The binder, a nanobody, covers a mostly helical surface of a chorismate mutase domain-containing protein from Candidatus Nanohaloarchaea, where nonpolar side chains lie among acidic ones.

Target sequence: MDIEEARRDIDQANKNIVSDVRDRMDAVLEIADRKGREDAEIRDREREEEVKQQFEDLYESKKLPPERGREMAELLIETAVDVQEEVLDR

Starting nanobody: EVQLVESGGGLVQAGESLRLSCAASGSTSDPSFMGWYRQPPGKQREGVAAIFDWGFEYYAESVKGRFAISKANAKNTVYLQMNSLRPEDTAVYYCKVKIGGESYWGQGTQVTVSS

Backbone model:
Amino acid sequence: MDIEEARRDIDQANKNIVSDVRDRMDAVLEIADRKGREDAEIRDREREEEVKQQFEDLYESKKLPPERGREMAELLIETAVDVQEEVLDR
Amino acid sequence: EVQLVESGGGLVQAGESLRLSCAASGSTSDPSFMGWYRQPPGKQREGVAAIFDWGFEYYAESVKGRFAISKANAKNTVYLQMNSLRPEDTAVYYCKVKIGGESYWGQGTQVTVSS
Repeated sequence: MDIEEARRDIDQANKNIVSDVRDRMDAVLEIADRKGREDAEIRDREREEEVKQQFEDLYESKKLPPERGREMAELLIETAVDVQEEVLDR
Repeated sequence: EVQLVESGGGLVQAGESLRLSCAASGSTSDPSFMGWYRQPPGKQREGVAAIFDWGFEYYAESVKGRFAISKANAKNTVYLQMNSLRPEDTAVYYCKVKIGGESYWGQGTQVTVSS
């Protein structure tokens, strides 16, 4: 396998990752609309810890560095919080 | 000084359409966020639709498929196309823009939908 073939595989993986990030954001915003109607808090620290642990476990199951999975979850969570705070004006 | 001018509100019958506009002036920077909020009678202000400078669009569930947000960057103007209006859409509608990390609000425009 040459470098150009490997780079094409990486490019495709990047597209898939971003597609799933967008799907995740759409789901978060469905929840945000409900939080706005119920005057519920945006941040749920207990749930956030569950998601971080989930990513840590998923990374490990794929033989990836588990700590980086936790960091990825942190990035996704803060992105979602930022968007929710803006659209809900909080 | 940034100023927002909202227009397009009014009294309409259920099922009709309105188009709101909000023009921002007094800034040399493009908005990173432009959004529409509404305050129904006796209720708290709620988010309706928003558009970020990277193209992401948000809609409240109650307006999906009926309302469409758009912007004209050259005019620093955001629009809200409101179709199939219902009496429940009756509210004062406000635009908000974010420029340079600061949020600015319009004066509000009344939308009244009669049955």

Every structure and outcome here reflects a computed view of the interface, not a laboratory measurement. Numbering is sequential along each chain, not by an antibody scheme. Each round makes replacements in the working design, the best nanobody so far.

## Round 1

What does W54E/F56Q do in CDR2?

It comes out far behind in the prediction. Binder Phe56 rested against target Arg22, Met25 and Leu29, while binder Trp54 grazed target Val83. The variant has no reliable pose, perhaps because polar side chains cover this largely nonpolar patch poorly.

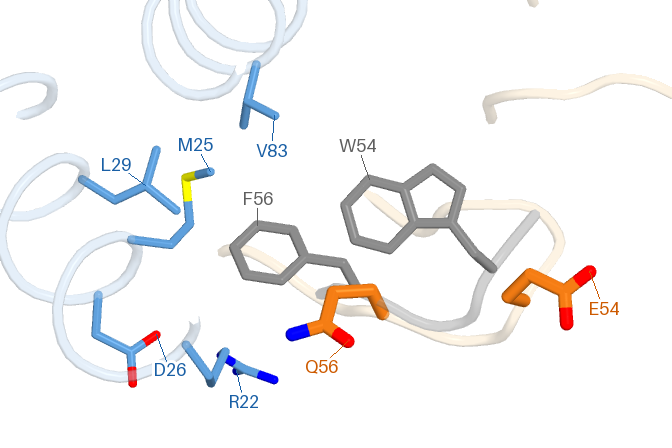
W54E/F56Q on the earlier pose, with old side chains gray, new ones orange, and target residues including Arg22, Met25, Leu29 and Val83 blue. The close-ups each come from a single predicted structure, whose polar contacts are dashed; the description keeps to bonds found in a majority of the models.

## Round 2

How does F52A/F56D, also in CDR2, fare?

A much weaker binder is expected. Binder Phe52 lay against target Val83, Glu86 and Val87. Alanine removes that ring, and aspartate brings charge toward target Met25 and Leu29. Either could explain the now uncertain pose.

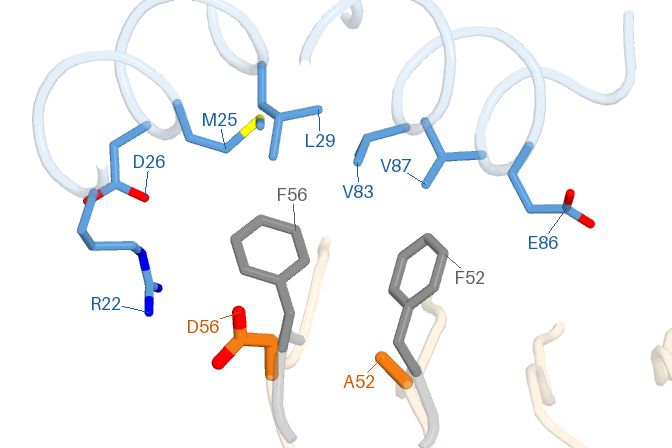
F52A/F56D on the earlier pose, near target Met25, Leu29, Val83, Glu86 and Val87.

## Round 3

What follows from F52Y/Y58K?

The prediction puts it far behind, with no dependable pose. Tyr58 of CDR2 covered target Leu29 and Val87. Lysine may suit these nonpolar residues poorly, although the added hydroxyl at binder position 52 could also matter.

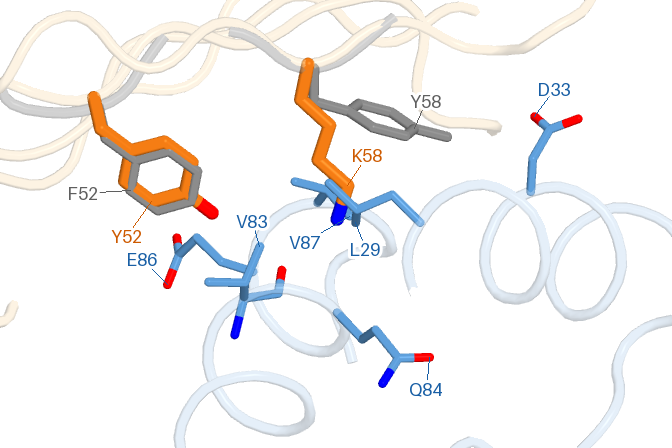
F52Y/Y58K on the earlier pose, near target Leu29, Val83, Glu86 and Val87.

## Round 4

Where does F33Y/A50P land?

It lands behind in the prediction, its placement unclear. Phe33 of CDR1 leaned on target Glu86, and Ala50 of CDR2 brushed target Val87. The hydroxyl may crowd the interface, or proline may distort the backbone.

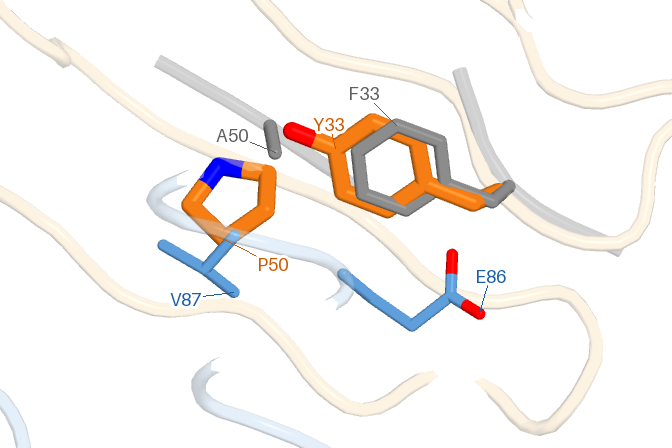
F33Y/A50P beside target Glu86 and Val87.

## Round 5

What happens with F52M/K98Y?

This variant is expected to bind much more weakly and has no settled pose. Lys98 of CDR3 formed a salt bridge with target Glu86, which tyrosine cannot make. Flexible methionine may also substitute poorly for the binder's flat Phe52.

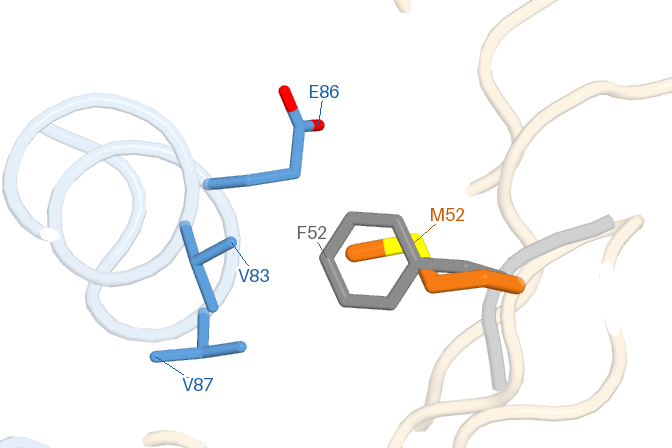
F52M on the earlier pose, near target Val83, Glu86 and Val87.

## Round 6

What does A50I do alone?

It comes out behind in the prediction and cannot be placed reliably. Binder Ala50 only skimmed target Val87, but there may be too little room for a larger, branched side chain.

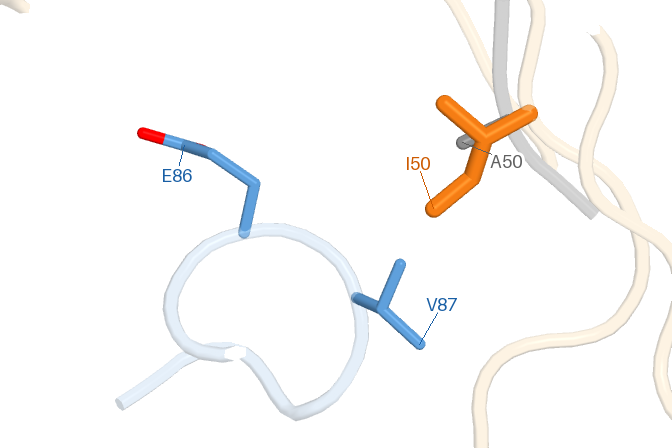
A50I beside target Glu86 and Val87.

## Round 7

How does Y58G compare?

A weaker binder is expected, with an uncertain pose. Glycine removes the ring that covered target Leu29 and Val87, suggesting that this packing matters, though added backbone flexibility could contribute.

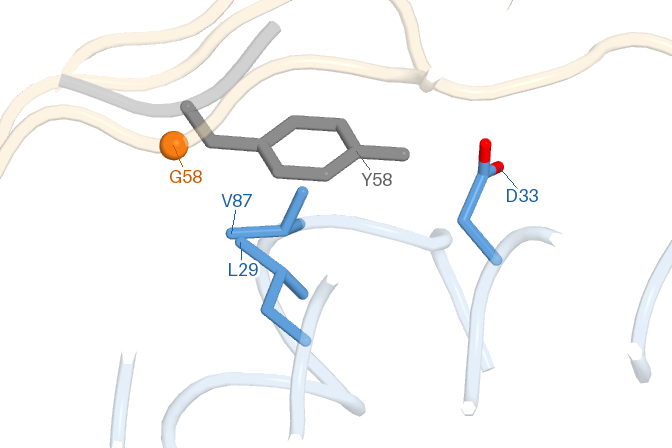
Y58G near target Leu29, Asp33 and Val87.

## Round 8

What is the effect of F56H?

It falls far behind in the prediction, and no clear pose emerges. Histidine keeps a ring but is more polar than phenylalanine, probably a poor match for target Met25 and Leu29.

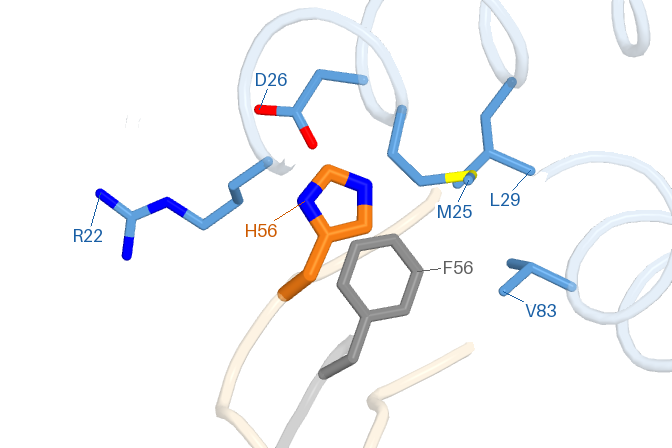
F56H near target Arg22, Met25 and Leu29.

## Round 9

How does F56L/Y58W fare?

It comes out ahead in the prediction and becomes the working design. Binder Leu56 keeps only target Leu29 of phenylalanine's partners. Binder Trp58 still covers target Leu29 and Val87, reaches Asp33 and hydrogen-bonds to the Leu29 backbone. Framework Tyr37 gains a hydrogen bond to the backbone of target Val87. Leucine may preserve enough nonpolar cover while the larger ring extends it, but their effects cannot be separated.

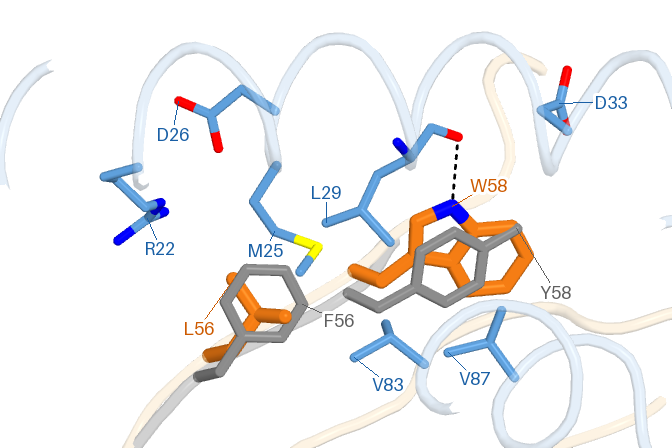
F56L/Y58W near target Met25, Leu29, Asp33 and Val87.

## Round 10

What does W54Y do?

It is expected to give a stronger binder and is carried forward. Binder Trp54 had come to rest against target Val83, which tyrosine only grazes. However, binder Leu56 now reaches that valine, and binder Lys98 settles against target Glu86. The smaller ring may let other side chains seat more closely.

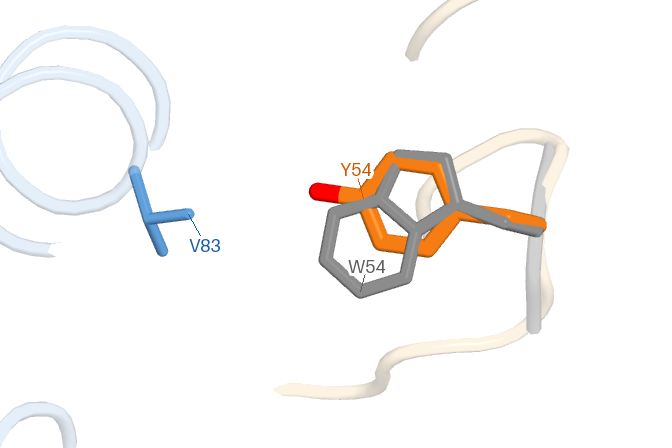
W54Y beside target Val83.

## Round 11

Where does F33Y/W58H land?

The prediction places it far behind, without a trustworthy pose. Binder Phe33 by now touched target Val87 as well as Glu86, and a hydroxyl may fit badly there. Histidine also offers target Leu29 less nonpolar surface than tryptophan did.

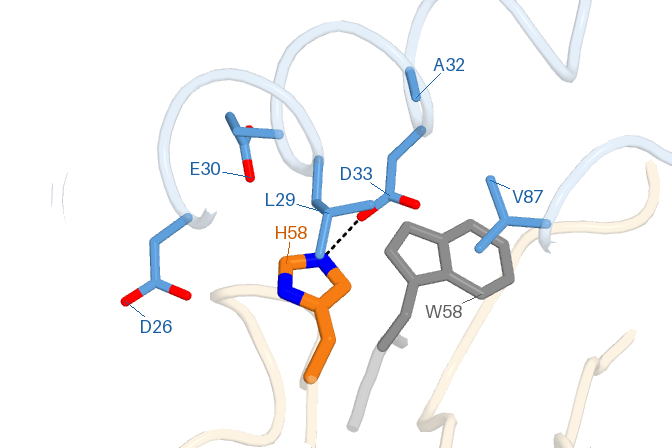
W58H near target Leu29, Asp33 and Val87.

## Round 12

What follows from P31A/W58Y?

The pair comes out ahead in the prediction and joins the working design. Restored binder Tyr58 covers target Leu29 and Val87 but gives up tryptophan's hydrogen bond and its contact with target Asp33. CDR1 position 31 has no consistent target contact before or after. The contacts do not explain the gain.

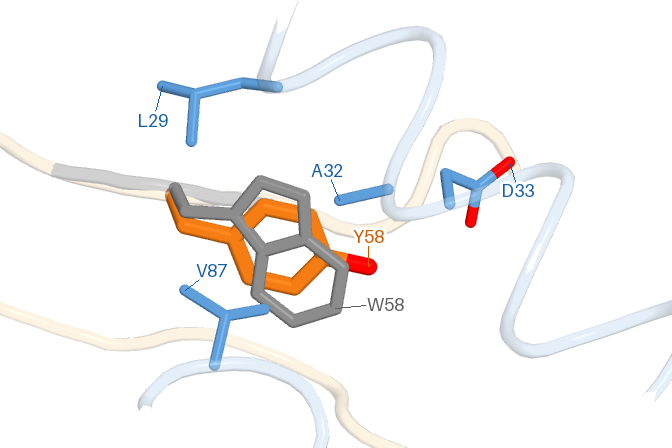
W58Y near target Leu29, Asp33 and Val87.

## Round 13

How does Y58I compare?

It is expected to be a much weaker binder, with no reliable placement. Isoleucine is nonpolar, yet may lack the reach and flat face that let tyrosine span target Leu29 and Val87.

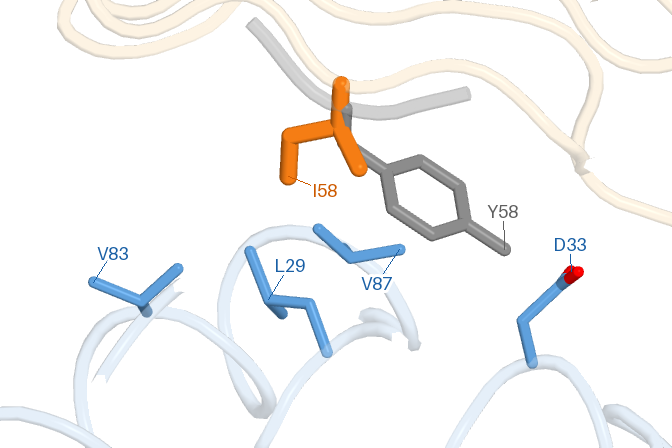
Y58I near target Leu29 and Val87.

## Round 14

What does K98Y do alone?

It drops far behind in the prediction, leaving the pose unresolved. Binder Lys98 both lay against target Glu86 and paired with its charge, so losing the positive charge is the likely cause.

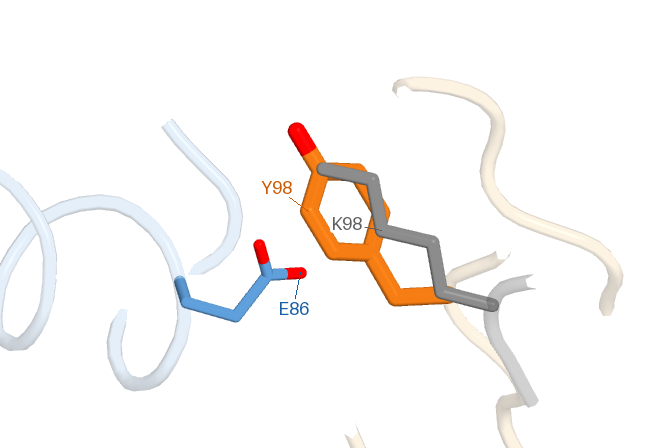
K98Y on the earlier pose, beside target Glu86.

## Round 15

What happens with Y54K/E57F in CDR2?

A much weaker binder is expected, and its pose is uncertain. Binder Tyr54 and Glu57 made only glancing contact with target Val83 and Leu29, respectively, too little to explain so large a loss.

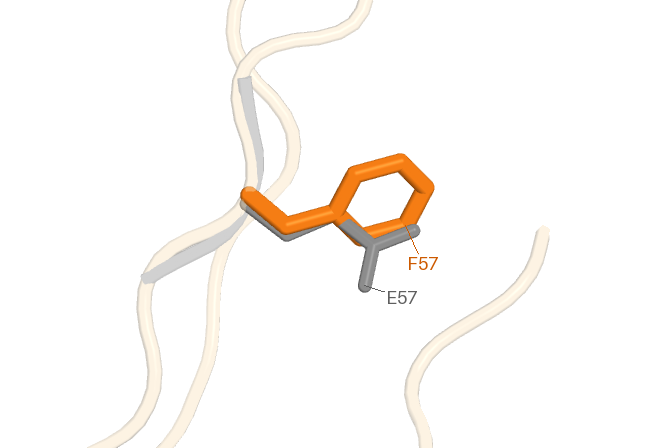
E57F on the earlier pose, with no target residue close enough to draw.

## Round 16

What is the effect of F33E?

It finishes far behind in the prediction, with no clear placement. The ring against target Glu86 and Val87 gives way to an acid, which probably sacrifices packing and repels that glutamate.

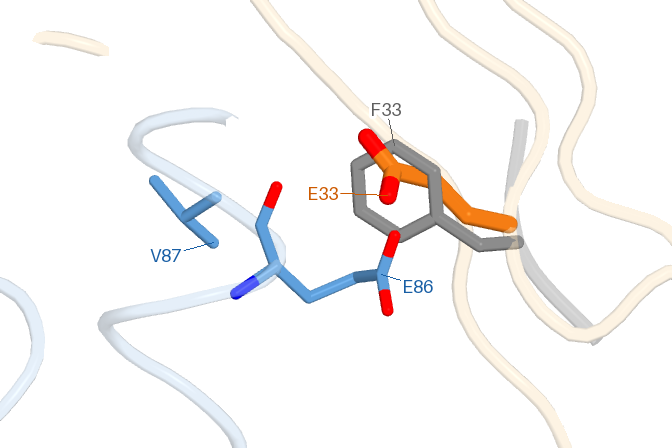
F33E on the earlier pose, beside target Glu86 and Val87.

## Round 17

How does F33L/L56Y fare?

It comes out far behind in the prediction. Binder Leu33 keeps target Glu86 but loses Val87. Binder Tyr56 retains target Met25 and Leu29, trades Val83 for Arg22 and hydrogen-bonds to Asp26.

The pose shifts. Binder Tyr58 gains a hydrogen bond to target Asp33, but binder Glu61 nears the like charge of target Glu30. Framework Tyr37 loses its contacts with target Glu86 and Asp89, and framework Arg45 loses its salt bridge to that aspartate. These costs apparently outweigh the new bonds.

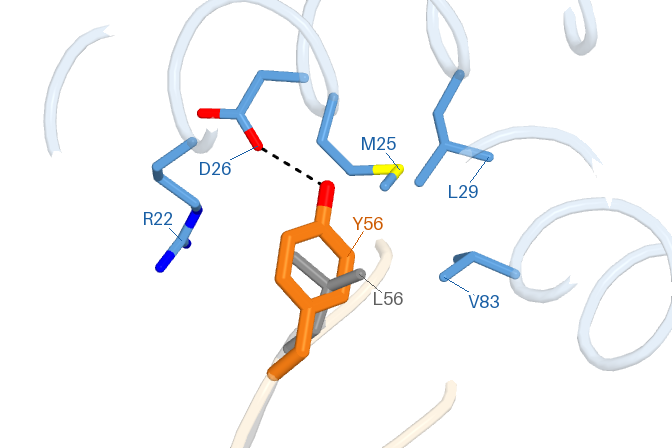
L56Y near target Arg22, Met25, Asp26 and Leu29.

## Round 18

Where does F33G/F52Y land?

Far behind is the predicted outcome, with no dependable pose. Both binder phenylalanines pressed on target Glu86 and Val87. Removing one ring and adding a hydroxyl to the other may disrupt their shared packing.

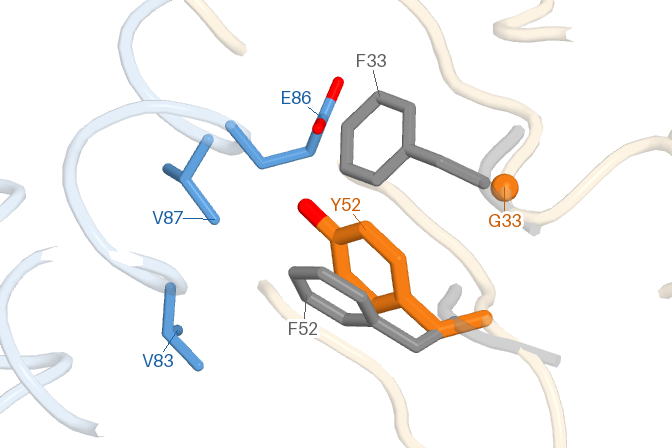
F33G/F52Y on the earlier pose, near target Val83, Glu86 and Val87.

## Round 19

What does T28S/E102V do?

It comes out about level in the prediction and is not kept. Neither position, in CDR1 and CDR3 respectively, steadily touches the target before or after. New hydrogen bonds, from binder Tyr58 to target Asp33 and from binder Lys96 to the backbone of target Glu86, bring no clear advantage.

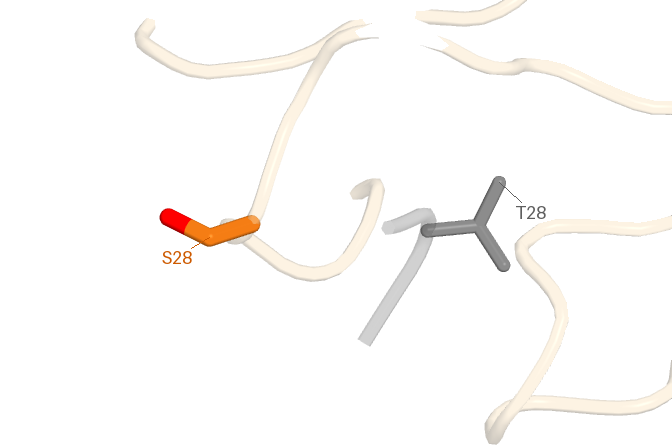
T28S with the old binder laid onto the new pose and no target residue close enough to draw.

## The final design

The best design, from round 12, carries P31A/W54Y/F56L. It is expected to be a much stronger binder than the start, and its interface is predicted with confidence.

Final nanobody: EVQLVESGGGLVQAGESLRLSCAASGSTSDASFMGWYRQPPGKQREGVAAIFDYGLEYYAESVKGRFAISKANAKNTVYLQMNSLRPEDTAVYYCKVKIGGESYWGQGTQVTVSS

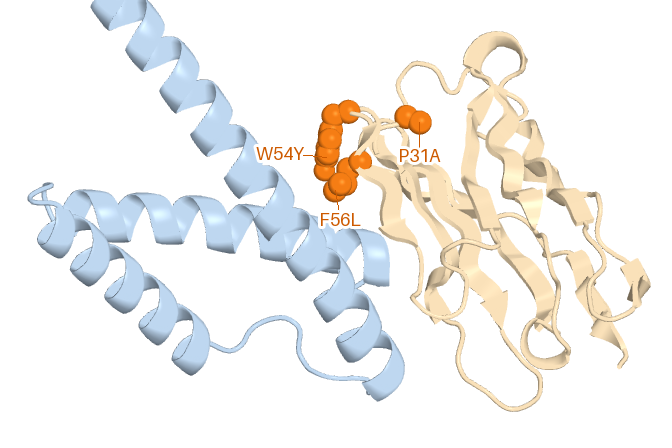
The whole final complex, target pale blue and binder pale orange, with side chains that differ from the start as orange spheres.

## What this target wants

The predictions favor nonpolar cover over target Met25, Leu29, Val83 and Val87. On the binder, that means phenylalanine at 33 and 52, leucine or phenylalanine at 56, and a large aromatic ring at 58, although Phe52 is never replaced alone. At the margins, they prefer alanine at 50 and tyrosine over tryptophan at 54.

Target Glu86 and Asp89 appear to call for positive partners, supplied by binder Arg45, Lys96 and Lys98, of which only Lys98 is tested. Framework Tyr37 and Trp105 add contacts here, and framework Glu61 makes a backbone hydrogen bond to target Asp33.

The predictions argue against giving the binder a polar side chain at 56, an acid at 33, bulk at 50, a ringless residue at 58, or tyrosine in place of the charge at 98.